# Nanobody substitutions against a TerB family protein

The target is a TerB family tellurite resistance protein from Sphingobacteriaceae.

Target sequence: MLKRDSLTAQMQQLSHTLAKVKRLIIEDHEPKALEEVIYTLEHYYGTSQKALVAISTDVFMDQIREQAYKAEELNMLAAFLDELAGLNDDEETRKNLWAKVIALYDFIEEEFQTLSFDHIARRNILVRALGME

Starting nanobody, numbered sequentially along the chain: ELQLVESGGGLVQAGGSLTVSCAASGFTSSNPKLGWSRQAPGKERELVAGILGNGQTLYADTVKGRFTISRDNAKNTLYLQMNSLKPEDTAMYYCARFKLDGGIEYYEIFYWGQGTQVTVSG

In silico complex, binder last:
Amino acid sequence: MLKRDSLTAQMQQLSHTLAKVKRLIIEDHEPKALEEVIYTLEHYYGTSQKALVAISTDVFMDQIREQAYKAEELNMLAAFLDELAGLNDDEETRKNLWAKVIALYDFIEEEFQTLSFDHIARRNILVRALGME
Amino acid sequence: ELQLVESGGGLVQAGGSLTVSCAASGFTSSNPKLGWSRQAPGKERELVAGILGNGQTLYADTVKGRFTISRDNAKNTLYLQMNSLKPEDTAMYYCARFKLDGGIEYYEIFYWGQGTQVTVSG
């Protein structure tokens, strides 16, 4: 028997995992939070922190365009990359990952013609923090 | 249970120095991200110094070069050494558990202690 909407079930699972990551960070369980983020990136998105940091934002976005992700999948990817950046103590790594979050928000807005107050607010913070104005 | 207890605040003359302390307990990680925030009357709270899990320190521009954050893991104590104090440093100082949302100016504070008052006269 085939499931009718596996994307909805997958996004619900990712949202649950993201909520767990946020709780683990607040509760001072950052290594476990990192494990959850890394597992998600590897098993849903087919990537790793090492792979992400090794490529430019332009190369990353070329890869994203090739995958034909839905808006919800890209929203969750951006959220997981944002948590990964915040879990990293290395400034260069944080900036690299946050640049990719900015690019994902821009792509989602342009490709799916959506406006999100939360995305706009978060993007503005990151743009200022990275000196990209 | 996670607890942050500040102490060491007081009255000091402009140009003087003061060290505030934070007793941190209940943390399971060996190097939690901790910092010092402050709030002056009528002002928004600001994170002025932070220490990351790898020991890296971060400072707001308004205190850089004057304040030094440090941690003694054997005593589970966070310190803020404040030198060359100015009247505008007058505030309630809070020890805080935080994460960076983009840098020292963009952060989220998860919880903090009761605070210790620092008053700089002159």

All structures and binding outcomes here are computed predictions, with nothing measured.

## Asp101 to Arg

Problem: What follows from changing Asp101 to Arg in the binder's CDR3 loop?

Solution: Predicted binding is weaker, so the starting design remains the reference, the best so far. Asp101 hydrogen bonds through its backbone to target Arg122, and the mutant cannot be placed reliably. Repulsion between the arginines may contribute.

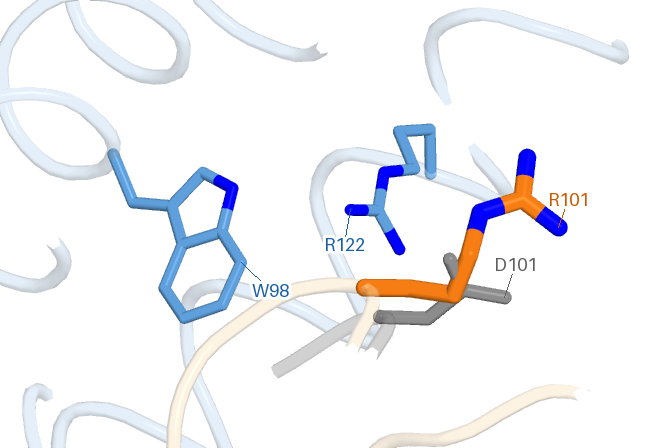
Asp101 to Arg overlaid on the reference pose, with the old side chain gray, the new one orange, and target Trp98 and Arg122 blue. In every panel, a dashed line is a polar contact in that particular model; some don't hold up in repeat predictions, and the text doesn't count them.

## Lys33 to Arg, Gly102 to Asn, Phe110 to Met

Problem: How does the binder fare with Lys33 to Arg in CDR1, plus Gly102 to Asn and Phe110 to Met in CDR3?

Solution: Together they are predicted to diminish binding. In the reference, Lys33 forms salt bridges with target Glu30 and Asp89, Gly102 grazes target Trp98 and Ala129, and Phe110 rests against target Ile25 and Ile26. The mutant's placement is uncertain, and no single substitution can be blamed.

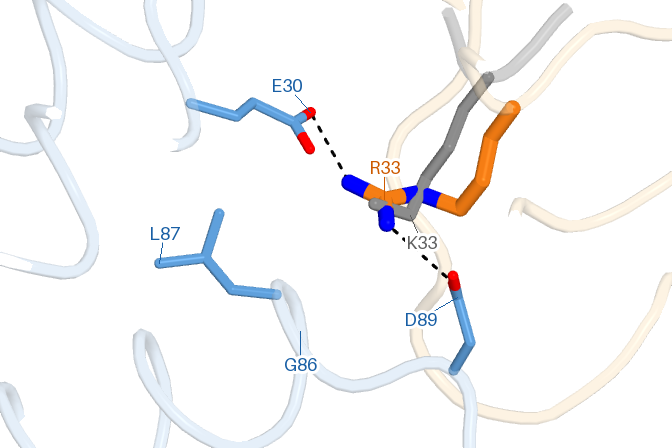
Lys33 to Arg, with target Glu30, Gly86, Leu87 and Asp89.

## Ser29 to Pro, Gly102 to Asn, Tyr106 to Thr

Problem: What about Ser29 to Pro in CDR1, combined with Gly102 to Asn and Tyr106 to Thr in CDR3?

Solution: This mutant has weaker predicted binding and no dependable bound structure. Proline lacks the hydroxyl and backbone NH that Ser29 can offer in hydrogen bonding to target Asp28. Threonine is probably too short to replace Tyr106, which lies against target Ile125 and Ala129 and hydrogen bonds to Arg128. Losing the flexible Gly102 could also matter.

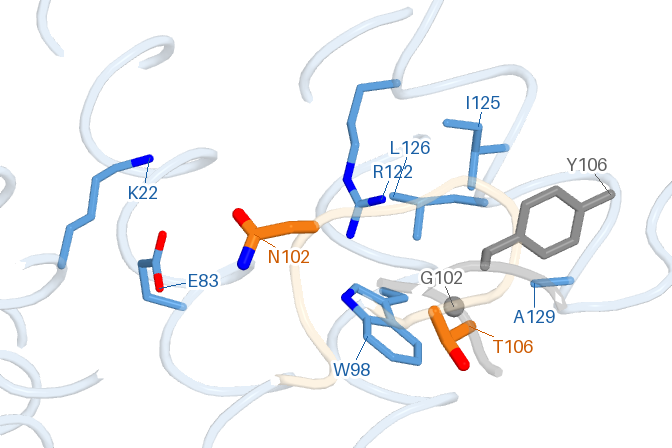
Gly102 to Asn and Tyr106 to Thr overlaid on the reference pose, with target Lys22, Glu83, Trp98, Arg122, Ile125, Leu126 and Ala129.

## Phe27 to Leu

Problem: Phe27 to Leu exchanges one hydrophobic CDR1 residue for another. Does it matter?

Solution: It is predicted to diminish binding. Phe27 leans on target Asp28, and the leucine mutant has no clear placement. The larger, flat ring may help shape CDR1 around that aspartate.

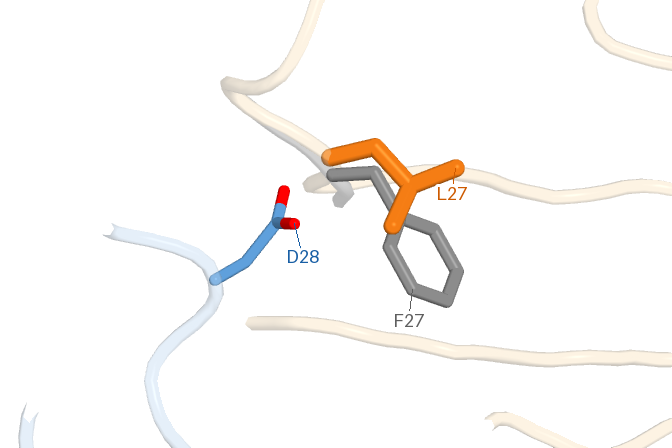
Phe27 to Leu, with target Asp28.

## Leu52 to Asp

Problem: What does Leu52 to Asp, which adds a negative charge to CDR2, do?

Solution: Predicted binding weakens. Leu52 sits against target Asp89, so the substitution would trade a packing contact for neighboring negative charges. That repulsion is an inference, since the mutant complex is not modelled with confidence.

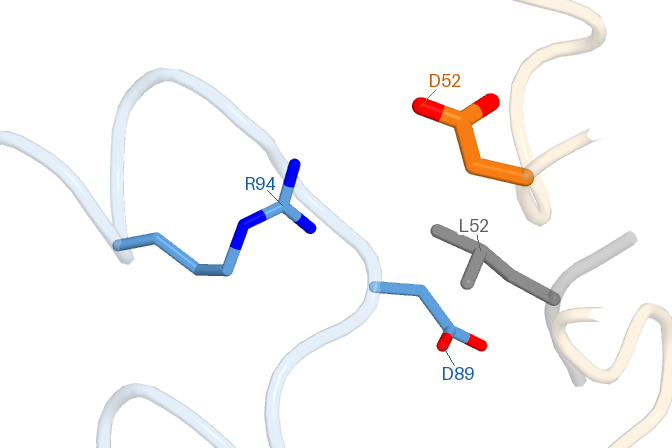
Leu52 to Asp, with target Asp89 and Arg94.

## Gln56 to Asp

Problem: What does Gln56 to Asp, farther along CDR2, do?

Solution: Predicted binding is stronger, and this mutant becomes the reference. Gln56 only brushes target Asp89 and Glu91, while Asp56 keeps a marginal contact with Asp89. These contacts do not explain the gain.

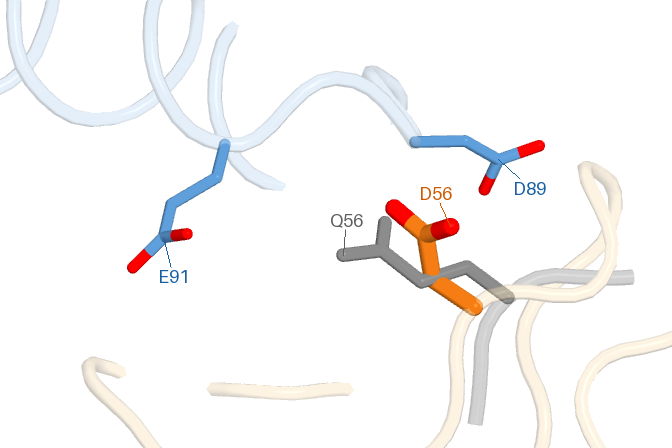
Gln56 to Asp, with target Asp89 and Glu91.

## Asp101 to Arg alongside Asp56

Problem: With Asp56 now in the binder, how does Asp101 to Arg fare?

Solution: It is predicted to diminish binding sharply. The reference has the backbone hydrogen bond from Asp101 to target Arg122, whereas the mutant finds no convincing position. With the rest of CDR3 unchanged, arginine again seems poorly accommodated.

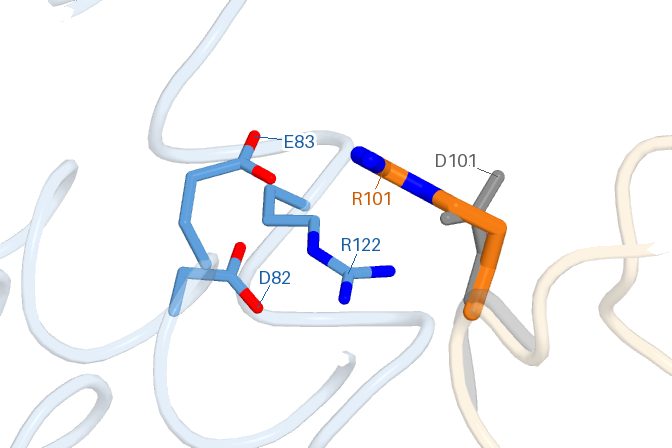
Asp101 to Arg, with target Asp82, Glu83 and Arg122.

## Lys99 to Arg, Asp101 to Arg, Phe110 to His

Problem: What happens when CDR3 takes Lys99 to Arg, Asp101 to Arg and Phe110 to His at once?

Solution: The combination is predicted to boost binding, and all three substitutions enter the reference. Arg99 keeps the lysine's salt bridge to target Glu83 and adds contact with Ile25. His110, like phenylalanine, covers target Ile25 and Ile26. Arg101 gains a salt bridge to target Asp82, retains the backbone hydrogen bond to Arg122, and lies against that residue despite their like charges. Elsewhere, binder Ser29 loses its backbone hydrogen bond to target Asp28.

Since Arg101 is unfavorable alone, its companions may help it settle where Asp82 offsets the repulsion. This mutant cannot apportion the credit.

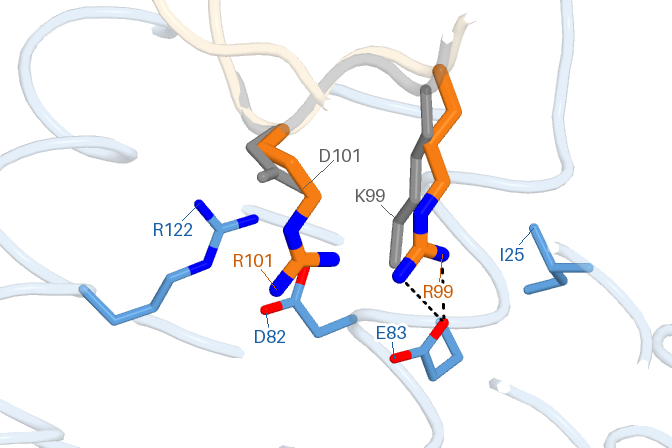
Asp101 to Arg and Lys99 to Arg, with target Ile25, Asp82, Glu83 and Arg122.

## His110 to Phe

Problem: How does His110 to Phe fare while the binder keeps Arg99 and Arg101?

Solution: Predicted binding is weaker, so His110 stays. Either ring meets target Ile25 and Ile26. The mutant even adds a hydrogen bond from binder Arg97 to the target Ile26 backbone, and contact between binder Tyr106 and target Arg128. The comparison isolates a preference for histidine, though the contacts do not account for it.

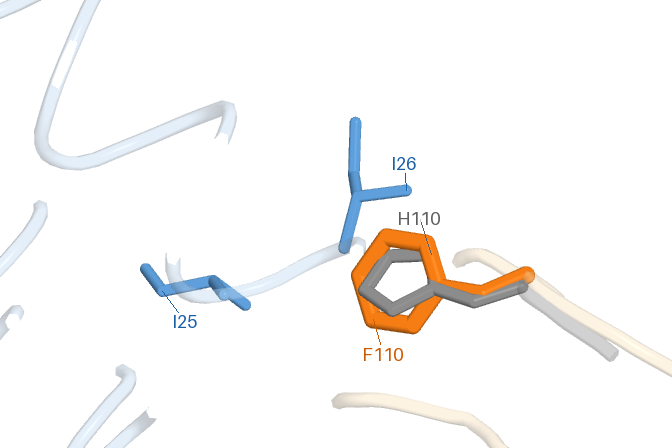
His110 to Phe, with target Ile25 and Ile26.

## Arg101 to Leu

Problem: Arg101 to Leu removes a charge from CDR3. Which way does the prediction move?

Solution: It moves toward weaker binding. Leu101 preserves the backbone hydrogen bond to target Arg122 and avoids the like-charge pairing, but gives up the packing there and the salt bridge to target Asp82. In this setting, those interactions appear to outweigh the repulsion.

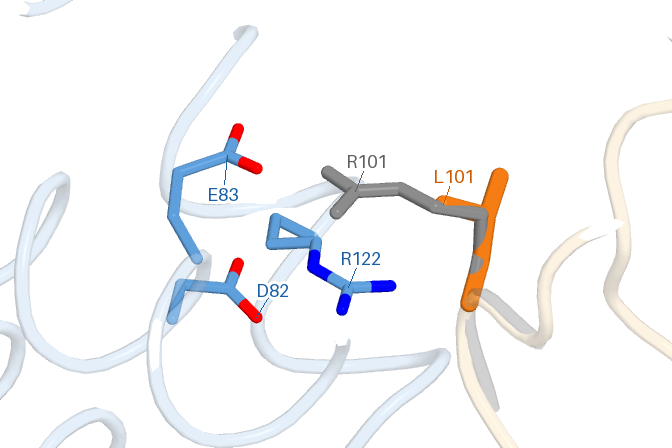
Arg101 to Leu, with target Asp82, Glu83 and Arg122.

## Pro32 to Asn, Leu100 to Gln, His110 to Trp

Problem: What comes of Pro32 to Asn in CDR1, with Leu100 to Gln and His110 to Trp in CDR3?

Solution: Predicted binding is far weaker, and the complex is poorly defined. In the reference, Pro32 lightly contacts target Asp28, Leu100 skims target Gly86 and Arg94, and His110 sits on target Ile25 and Ile26. Tryptophan may be too bulky there, or losing proline may loosen CDR1, but the three effects cannot be separated.

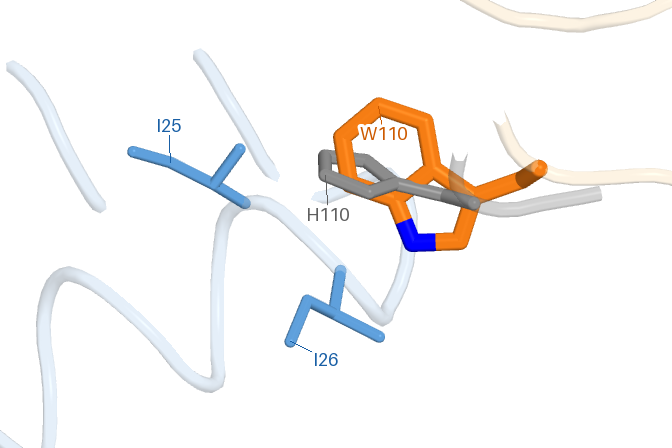
His110 to Trp, with target Ile25 and Ile26.

## Asn54 to His

Problem: Asn54 to His keeps a polar side chain in CDR2. What is the result?

Solution: The substitution is predicted to diminish binding greatly. Asn54 fits against target Asp89 and hydrogen bonds to it through the backbone. The mutant has no trustworthy placement, perhaps because the larger ring disturbs the loop shape that this bond requires.

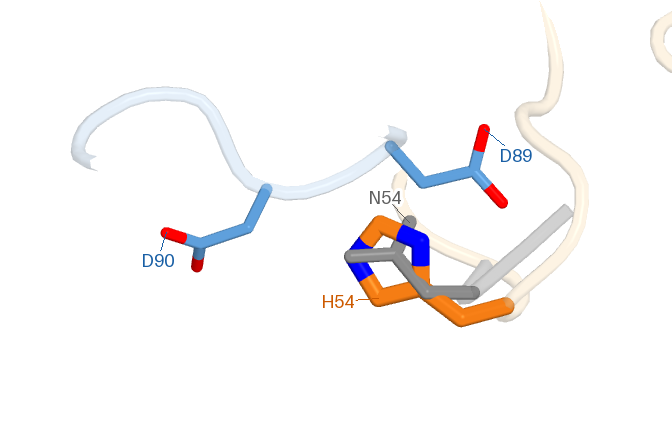
Asn54 to His, with target Asp89 and Asp90.

## Lys33 to His, Asp56 to Tyr, Tyr111 to Glu

Problem: How do Lys33 to His, Asp56 to Tyr and Tyr111 to Glu, one in each CDR, act together?

Solution: They leave predicted binding much weaker, with the binder's position unresolved. Histidine, shorter and mostly neutral, is unlikely to sustain the salt bridges from Lys33 to target Glu30 and Asp89. Tyr111 rests on target Ile26 and hydrogen bonds to its backbone, a role for which glutamate seems ill suited. Asp56, at the fringe of target Asp89, is also lost. Any of these could contribute.

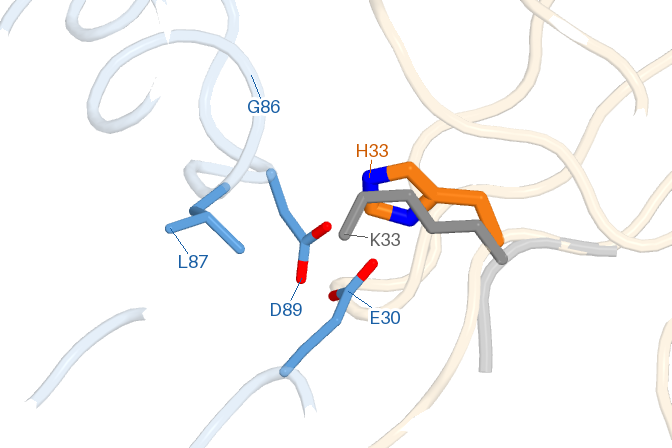
Lys33 to His overlaid on the reference pose, with target Glu30, Gly86, Leu87 and Asp89.

## Leu100 to Tyr

Problem: What is the effect of Leu100 to Tyr, which enlarges a CDR3 residue?

Solution: Much weaker binding is predicted. Leu100 makes only slight contact with target Gly86 and Arg94, yet the mutant cannot be positioned with confidence. A light contact need not mean spare room, and tyrosine may crowd the target or its own loop.

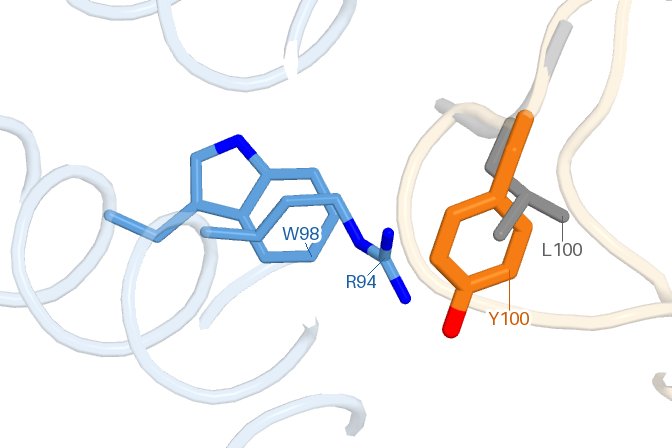
Leu100 to Tyr, with target Arg94 and Trp98.

## His110 to Leu

Problem: How does the binder respond to His110 to Leu in CDR3?

Solution: Its predicted binding is far weaker. His110 lies against target Ile25 and Ile26, seemingly natural partners for leucine, but no reliable complex emerges. Since phenylalanine also trails histidine, a compact, polar ring may matter more here than hydrophobicity.

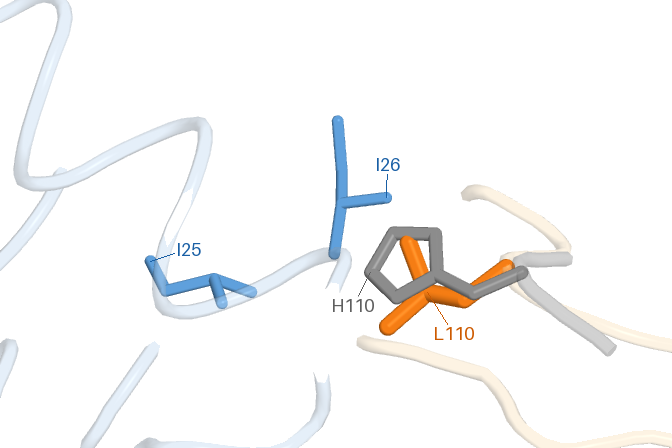
His110 to Leu, with target Ile25 and Ile26.

## Gly103 to Asn

Problem: What is the effect of Gly103 to Asn, which adds a side chain in CDR3?

Solution: It is predicted to boost binding greatly, making this mutant the reference. Gly103 scarcely reaches target Ala129, whereas Asn103 nestles against it and hydrogen bonds to its backbone. Binder Tyr106 also gains packing with target Arg128 and Ala129. The new amide plausibly fastens this stretch of CDR3 to the target helix.

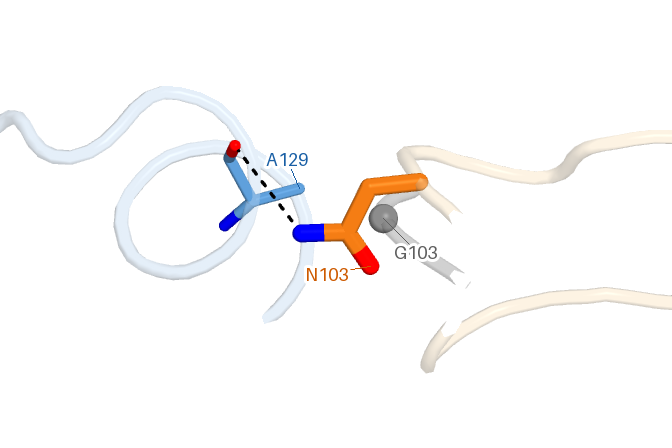
Gly103 to Asn, with target Ala129.

## What the target wants from a binder

The best design overall carries Gln56 to Asp, Lys99 to Arg, Asp101 to Arg, Gly103 to Asn and Phe110 to His, and its predicted binding is far stronger than that of the start.

Its sequence: ELQLVESGGGLVQAGGSLTVSCAASGFTSSNPKLGWSRQAPGKERELVAGILGNGDTLYADTVKGRFTISRDNAKNTLYLQMNSLKPEDTAMYYCARFRLRGNIEYYEIHYWGQGTQVTVSG

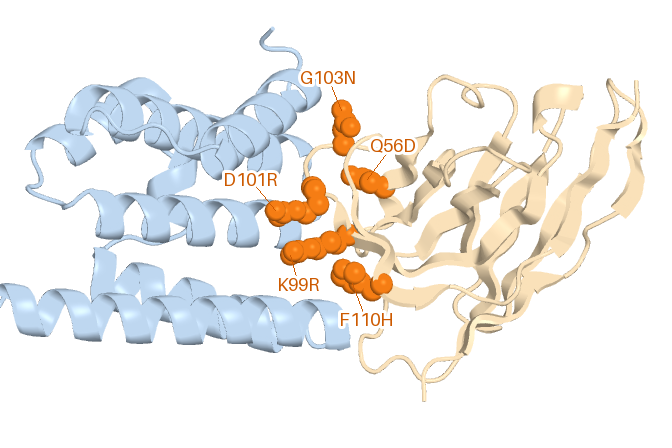
The whole final complex, with the target pale blue, the binder pale orange and side chains that differ from the start as orange spheres.

The predictions favor positive charges and hydrogen bonds directed at the target's acidic residues. Binder Lys33 pairs with target Glu30 and Asp89, and binder Arg97, Arg99 and Arg101 pair with target Asp28, Glu83 and Asp82, respectively. Arg101 improves on the earlier design only in the company of Arg99 and His110. Around target Asp28, the favored binder places aromatic Phe27 and small, hydrogen-bonding Thr28 and Ser29. Around target Asp89, it offers uncharged Leu52 and the backbone of Gly53 and Asn54, with Asp56 preferred nearby for unclear reasons.

Along the target's helices, the predictions favor histidine at binder position 110 against target Ile26, leucine at 100 against Arg94, asparagine at 103 for the Ala129 backbone, and tyrosine at 106 across Ile125, Arg128 and Ala129.

They disfavor leucine at binder position 27, aspartate at 52, histidine at 54, tyrosine at 100, leucine at 101, and phenylalanine or leucine at 110. The case against replacing binder Ser29, Pro32, Lys33, Gly102, Tyr106 or Tyr111 is less certain, because it rests on combined substitutions.